# A nanobody on the acidic helical face of a CdiI-like protein

Near the start of the target's first helix sits a glutamate with an unusual amount of company: two aromatic side chains and two arginines of the binder all gather around it. Acids recur across this face, interrupted by a greasy phenylalanine and a small alanine-glycine stretch. What should a binder place against each part?

The target is a CdiI immunity protein domain-containing protein from Cytophagales. CdiI proteins protect bacteria from toxins delivered by neighboring cells. The binder is a nanobody, and both chains are numbered sequentially from their first residue.

Target sequence: MSLEEQHPSLFQFFAGYFPEADLDGLTDVEVVADFKKKNPQQVVQETQTALKKIPKEDSVLQEIANEANRYFETTEDAWQWVQMIRVELEK

Starting binder sequence: EVQLVESGGGLVQPGGSLRLSCVGSGRSLSDFSVGWYRQAPGQEPEFLARIERDGSTRYADSVKGRFTISRDLAKSTVYLQMDYLKPEDTAVYYCNALSRRLGFSAWGQGTQVTVSS

The two are predicted to dock like this:
């Protein structure tokens, strides 16, 4: 199953906002801010809830990384990145 | 920005067919990855199908073989052909346009599909 099928809100978030953000001069923190600006509170909250449920498992973490066009050598690096994004989204 | 309008929903008997349309305005849908979702009352939205900018498609397992996504870029329109409809296909159907290059997604207002005898 694809990320979009398993976690639709996370697909929209990661695939919709991250893949070419550096070409627009945005850091990951700025991408999160842009997402919160462009979306209703309910969409932001759904994404927060979905992200809290992600297990520390390589398959789902690598799918998230792939949709965001990010590369992480290890499961731990991908996990730490996802947790940083979650913390930013919750601010 | 792009605005999306879905149409083609309605009441259909089990075993019937419908073709949904998603028309984009403001910008051509050629710049977007376009997908279809549905949501029944009291349930979370469910992904159905997506057509990428390069024309490649993917489907949720639940609808593979019954639903077909296609597009007519000259008309800025993406279609969902739904065959062998079942009562459990009853939902509001939404199209979604996603621009990985512009960092944004957009949703239509939805069109109701009701499958009932």
């Amino acid at each position: 199953m694809s990320l979009e099928e398993q976690h639709p809100s996370l697909f929209q978030f990661f695939a919709g906002y991250f893949p070419e953000a550096d070409l627009d001069g945005l850091t990951d923190v700025e991408v999160v801010a842009d997402f919160k600006k462009k979306n209703p509170q309910q969409v932001v909250q759904e994404t927060q809830t979905a992200l809290k449920k992600i297990p520390k498992e390589d398959s789902v973490l690598q799918e998230i990384a792939n949709e965001a066009n990010r590369y992480f050598e290890t499961t731990e690096d991908a996990w730490q990145w996802v947790q940083m994004i979650r913390v930013e989204l919750e601010k | 920005e792009v605005q999306l309008v879905e149409s083609g929903g309605g009441l259909v008997q089990p075993g019937g067919s419908l073709r949904l349309s998603c028309v984009g305005s403001g910008r051509s849908l050629s710049d977007f990855s376009v997908g279809w979702y549905r949501q029944a009352p009291g349930q979370e939205p469910e992904f159905l199908a997506r057509i990428e900018r390069d024309g490649s498609t993917r489907y949720a397992d639940s609808v593979k073989g019954r639903f077909t996504i296609s597009r007519d870029l000259a008309k800025s329109t993406v279609y969902l052909q739904m065959d062998y409809l079942k009562p459990e296909d009853t939902a509001v159907y939404y199209c979604n346009a996603l621009s990985r290059r512009l960092g944004f997604s957009a949703w239509g207002q939805g069109t109701q599909v009701t499958v009932s005898s």

Everything here is computed: the structures are modelled, and a prediction model's interface score, not a laboratory assay, settles each outcome.

The crowded glutamate is the target's E4. The binder's Y37 and F47 pack on it, while R50 and R58 form salt bridges with it. Farther along, the binder's CDR3 loop covers the target's F11, Q12, A15 and G16 and reaches toward P19, E20 and E67. At each step, substitutions are made in the parent sequence, the best design so far.

## The arginines and the CDR3 base

What happens if two arginines become asparagines, R50->N and R100->N? In the parent sequence, R50 packs on the target's E4 and F11 and pairs with E4's charge; R100 packs on A15 and P19 and forms a salt bridge with E67. The double variant is expected to be a much weaker binder, so the parent stays. The model offers no trustworthy pose, hence no new contacts to read. Asparagine is neutral, so a likely factor is that two acids lose their charged partners.

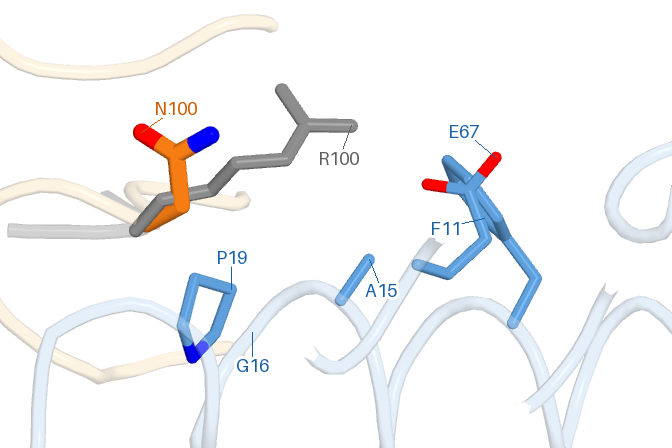
R100->N, with the target's F11, A15, G16, P19 and E67; old side chain gray, new one orange, target residues blue. Dashes in these pictures mark polar contacts in a single prediction; some don't hold up in repeat predictions, and the text doesn't count them.

Can a different positive charge serve at position 100? This step combines R100->K with G103->T, a glycine that only grazes the target's G16, Y17, D34 and K38. It comes out behind in the prediction, and the parent is kept. K100 packs on P19 but has no salt bridge with E67, and L98 loses its packing on A15 and G16. Charge alone may therefore not be enough at position 100, though T103 changes too.

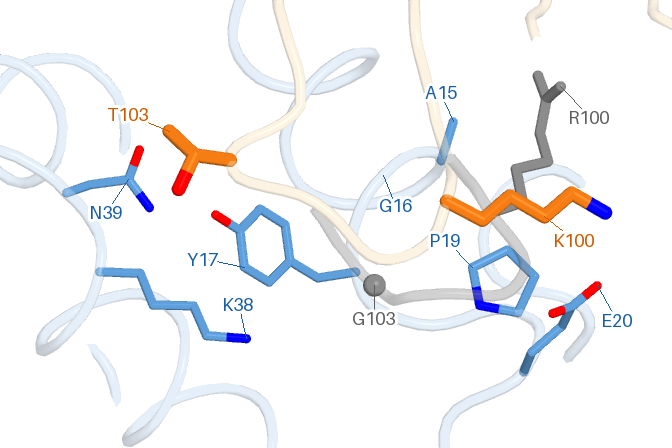
R100->K and G103->T, with the target's A15, G16, Y17, P19, E20, K38 and N39.

How much does shape matter closer to the loop's base? L98 packs on the target's F11, A15 and G16, and S105 hydrogen-bonds to Q12; the substitutions are L98->I and S105->W. Computed binding goes down sharply, and the parent stands. I98 keeps F11 and G16 but not A15, while W105 only skims Q12. N96 also loses its hydrogen bond to Q12, and W107 its packing there. Bulky tryptophan may disturb the polar contacts around Q12.

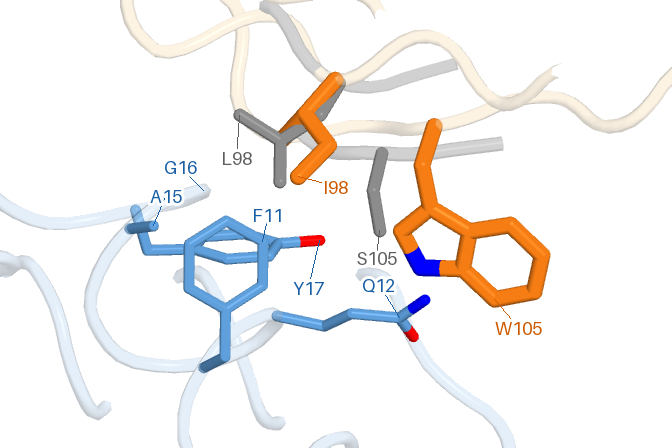
L98->I and S105->W, with the target's F11, Q12, A15, G16 and Y17.

Would a greasy side chain do at position 50, with none at all at position 100? R50->M and R100->G replace the arginines that face E4 and E67. This pair is predicted to diminish binding greatly and is dropped. Again the modelled pose is too uncertain to interpret. Neither newcomer carries a charge, which plausibly hurts beside acids.

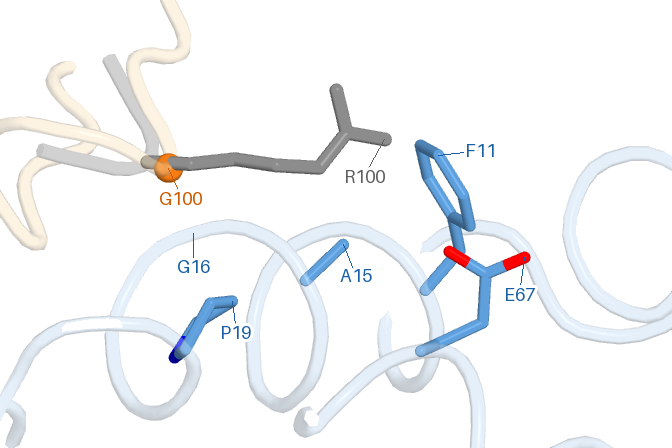
R100->G, with the target's F11, A15, G16, P19 and E67.

Now take R50->Q together with L98->D. The first replaces E4's salt-bridge partner with a neutral polar residue; the second puts an acid where leucine packs on F11, A15 and G16. The variant falls far behind in the prediction, leaving the parent unchanged. No reliable contacts emerge, but a charged aspartate is probably a poor match for this largely nonpolar patch.

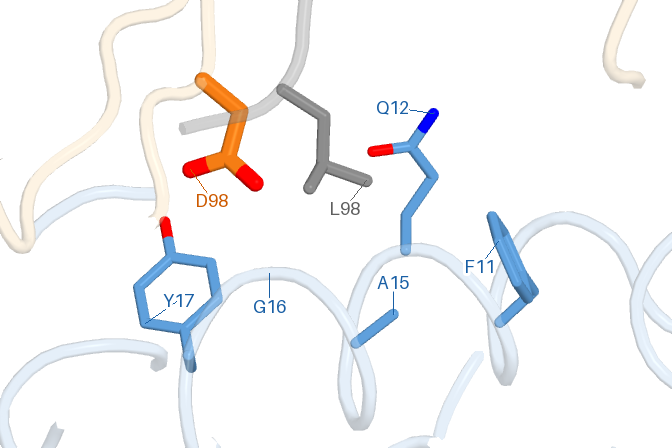
L98->D, with the target's F11, Q12, A15, G16 and Y17.

Could hydrophobic side chains replace the arginines at 58 and 100? R58 forms a salt bridge with the target's E4, R100 with E67; the substitutions are R58->F and R100->L. The result is expected to be a far weaker binder, and neither change is kept. The model does not settle on a pose. Phenylalanine and leucine cannot pair with a carboxylate, a plausible part of the loss.

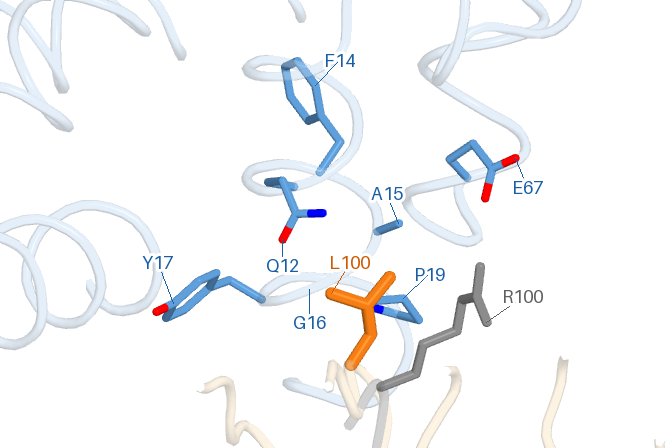
R100->L laid onto the earlier design's pose, with the target's Q12, F14, A15, G16, Y17, P19 and E67.

What if the arginine goes in at position 96 instead? N96 hydrogen-bonds to the target's Q12, and F104 makes a backbone-to-backbone hydrogen bond with G16. With N96->R and F104->Q, computed binding drops by a large margin, so the parent remains. The new placement cannot be trusted. Arginine is much larger than asparagine and may not fit in its place, but the two effects cannot be separated.

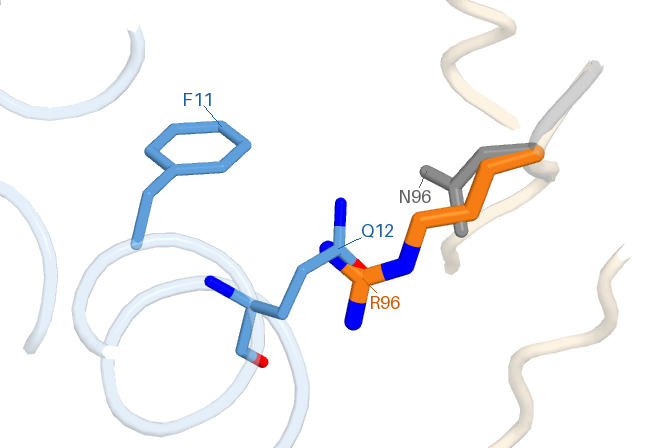
N96->R laid onto the earlier design's pose, with the target's F11 and Q12.

Does lysine suit position 96 better, and histidine position 58? N96->K alters the contact with Q12, and R58->H the salt bridge with E4. Together they are predicted to diminish binding severely, and the parent is retained. Once more, no dependable interface can be described. Histidine is often neutral near physiological pH, so it is likely a weaker partner for E4 than arginine.

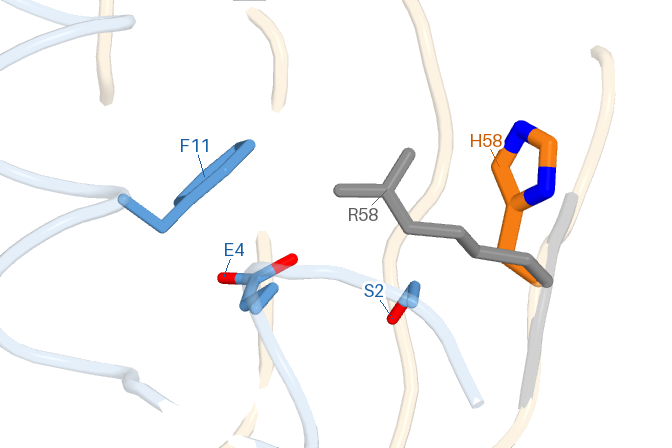
R58->H laid onto the earlier design's pose, with the target's S2, E4 and F11.

## The CDR3 tip beside P19, E20 and E67

Can isoleucine use the nonpolar surface of A15 and P19 that R100 packs on, at the price of the E67 salt bridge? R100->I arrives with S105->F, which replaces a serine hydrogen-bonded to Q12. The variant comes out behind, and the parent is unchanged. I100 packs on E20 and F105 on Q12, but the hydrogen bonds from N96 to Q12 and from F104 to G16 vanish. Exchanging polar contacts for greasy ones probably costs more than it returns.

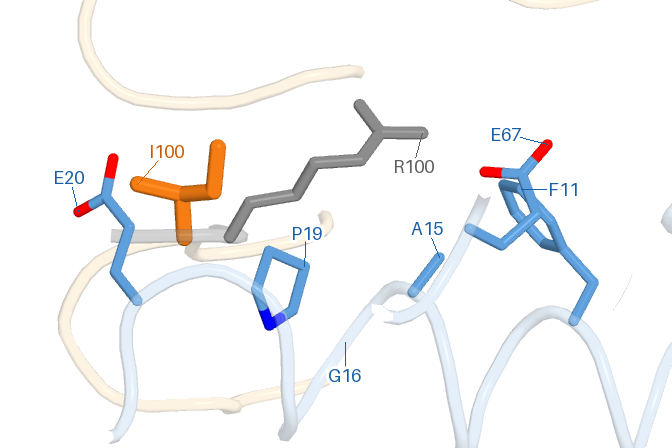
R100->I, with the target's F11, A15, G16, P19, E20 and E67.

Does R100->I fare differently beside T57->I, at a position with no steady target contact? It is still expected to be a weaker binder, and the parent holds. I100 packs on P19 and E20, and S105 even gains hydrogen bonds to Q12 and Y17, yet R101 no longer packs on E20. I57 touches nothing steadily. The missing charge opposite E67 is a reasonable suspect.

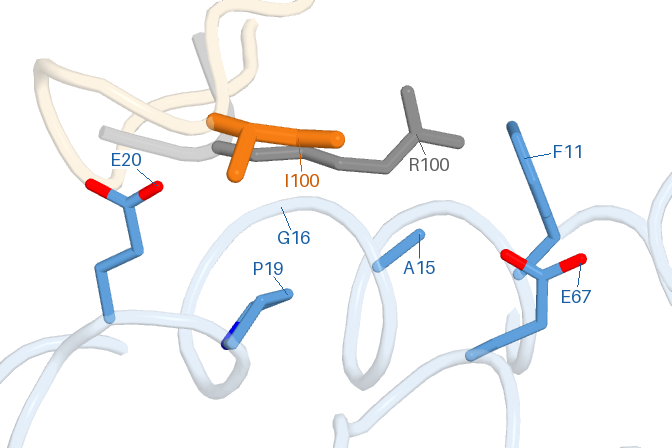
R100->I, with the target's F11, A15, G16, P19, E20 and E67.

Next door, R101 packs on the target's E20 and forms a salt bridge with it. What if that side chain is removed altogether, with R101->G alone? Computed binding goes up, and R101->G is carried forward into a new parent sequence. G101, L102 and G103 now make backbone-to-backbone hydrogen bonds with G16, G101 also with A15, and R100 packs on F11. Small, flexible glycine may let the loop's backbone settle closer to the helix.

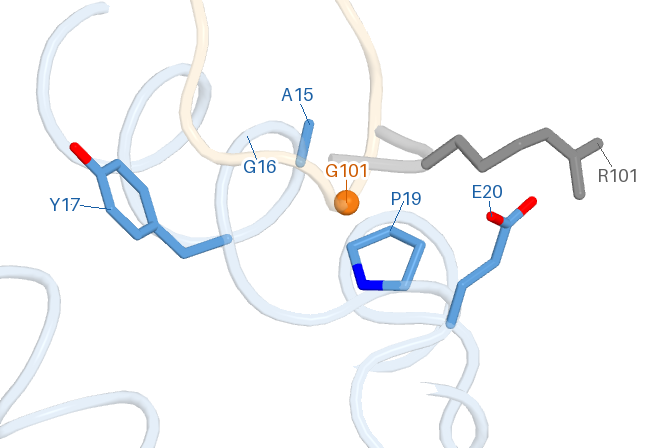
R101->G, with the target's A15, G16, Y17, P19 and E20.

With G101 in place, what does position 100 need? R100->L is tested by itself, replacing an arginine that packs on F11 and forms a salt bridge with E67. The leucine variant comes out behind, so R100 stays. L100 makes only marginal contact with A15, P19 and E20, and the backbone hydrogen bonds of G101 and L102 disappear. With no second substitution to blame, the loss points to arginine's charge or its length.

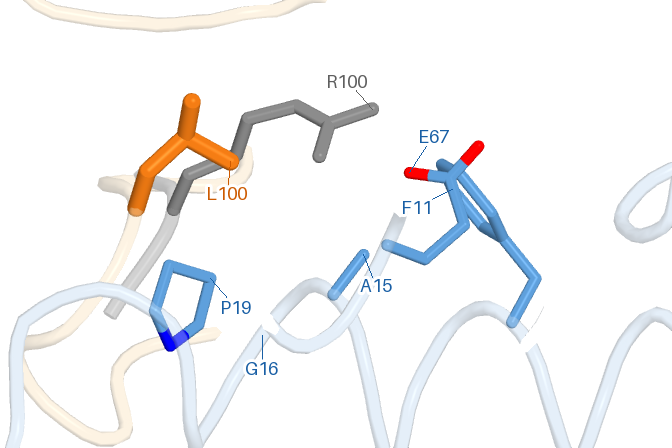
R100->L, with the target's F11, A15, G16, P19 and E67.

Suppose R100->K is paired with a large aromatic, G103->W. R100 still holds F11 and E67, while G103 hydrogen-bonds through its backbone to G16 and Y17. Binding is predicted to diminish greatly, and the parent survives. Yet K100 keeps the E67 salt bridge, and W103 packs on Y17, A21, D24 and L26. The backbone hydrogen bonds of G101 and L102 are lost, but the contacts do not fully explain so large a drop.

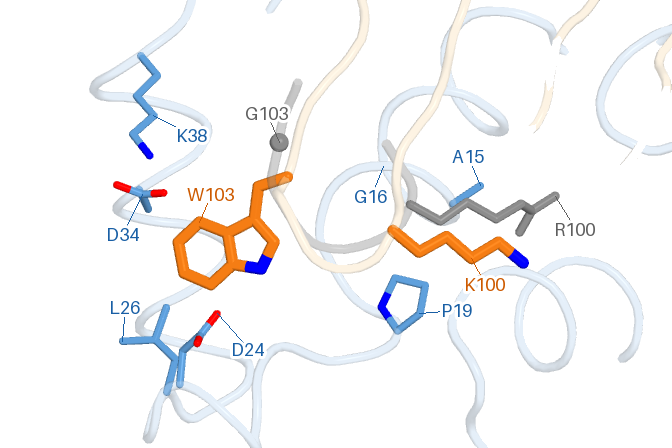
G103->W and R100->K, with the target's A15, G16, P19, D24, L26, D34 and K38.

And if bulk goes in at 100 and 101 together? R100->W replaces the partner of F11 and E67, and G101->L a glycine whose backbone bonds to A15 and G16. This variant lands far behind, and neither substitution is adopted. W100 packs on P19 and E20, L101 only brushes E20 and D24, and the backbone hydrogen bonds from 101 through 103 are gone. Larger side chains may keep the loop from sitting close.

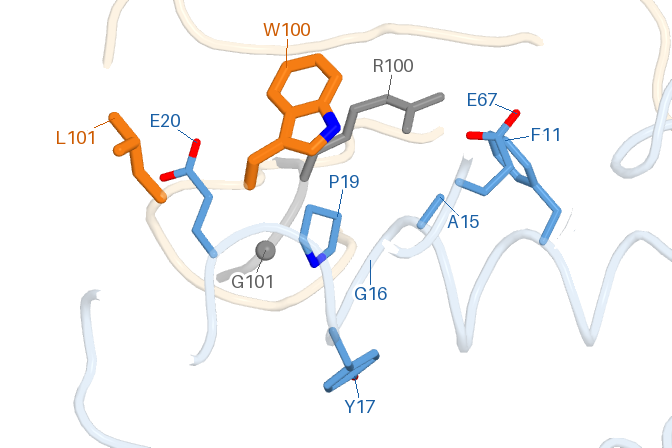
R100->W and G101->L, with the target's F11, A15, G16, Y17, P19, E20 and E67.

## The CDR3 turn facing Y17, D24 and K38

What would a long positive side chain do at position 103, where glycine offers only backbone hydrogen bonds to G16 and Y17? G103->R is combined with S56->K, at a position without steady target contact. The pair is predicted to boost binding, and both substitutions join the parent sequence. R103 forms salt bridges with D24 and D34 and packs on Y17 and L26, despite lying near the like-charged K38. R100 gives up E67 and hydrogen-bonds to the backbone of A15. The new charge pairs are a likely contributor; K56 still touches nothing steadily.

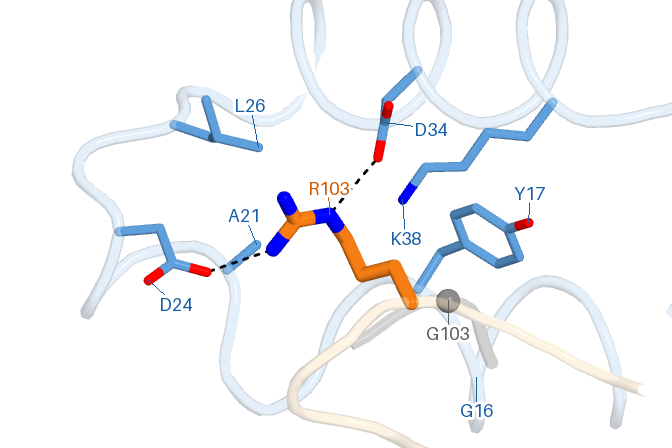
G103->R, with the target's G16, Y17, A21, D24, L26, D34 and K38.

Is the charge at 103 needed, or would an aromatic side chain with a hydroxyl do? R103->Y replaces the partner of D24 and D34, and S105->Y the serine bonded to Q12. Together they are expected to make a much weaker binder, and the parent is kept. Y103 still packs on Y17 and L26 and hydrogen-bonds to D24, while Y105 packs on Y17 and hydrogen-bonds to N39. Neutral tyrosine cannot replace R103's two salt bridges, which may explain part of the loss.

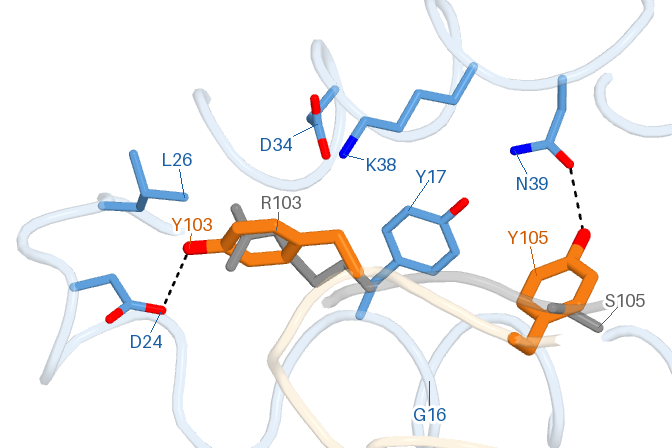
R103->Y and S105->Y, with the target's G16, Y17, D24, L26, D34, K38 and N39.

With R103 present, G101 merely grazes E20 and D24, and F104 has no steady contact. What follows from G101->R plus F104->Y? The variant comes out ahead in the prediction, and both substitutions are adopted. R101 packs on L23 and forms a salt bridge with D24, rather than with E20 as the original arginine did. That added charge pair may help; Y104 still has no steady contact, so its share is unknown.

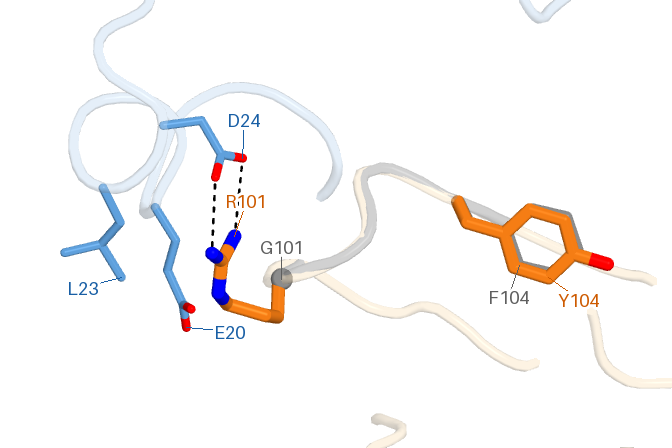
G101->R and F104->Y, with the target's E20, L23 and D24.

This last variant is the best design overall, predicted to be a far stronger binder than the start. Because position 101 has returned to arginine, the net substitutions are S56->K, G103->R and F104->Y.

Final binder sequence: EVQLVESGGGLVQPGGSLRLSCVGSGRSLSDFSVGWYRQAPGQEPEFLARIERDGKTRYADSVKGRFTISRDLAKSTVYLQMDYLKPEDTAVYYCNALSRRLRYSAWGQGTQVTVSS

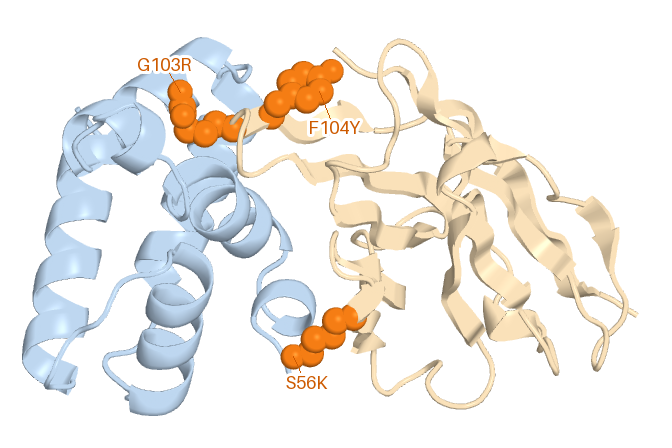
The whole final complex, target pale blue and binder pale orange, with side chains that differ from the start as orange spheres.

## What this target wants from a binder

The predictions favor positive charge opposite the target's acids. R50 and R58 face E4, and every variant that replaces either falls far behind, though always alongside another substitution. At position 100, arginine beats every alternative tried; only leucine is tested alone, and lysine's losses come with changes at 103. In the final model R100 no longer pairs with E67, so that salt bridge is not its only possible role.

At 103, arginine reaches D24 and D34, whereas threonine, tryptophan and tyrosine appear only in losing combinations. Position 101 depends on its surroundings: glycine improves on arginine while 103 is glycine, yet arginine returns in a winning pair once R103 is there.

Around F11, A15 and G16, the predictions favor leucine at 98. Near Q12, they favor small polar side chains, N96 and S105. What to avoid is neutral replacements for the key arginines, an acid at 98, and bulky side chains at 96 or 105, with the caution that these losses all come from paired substitutions. The contributions of K56 and Y104 remain open.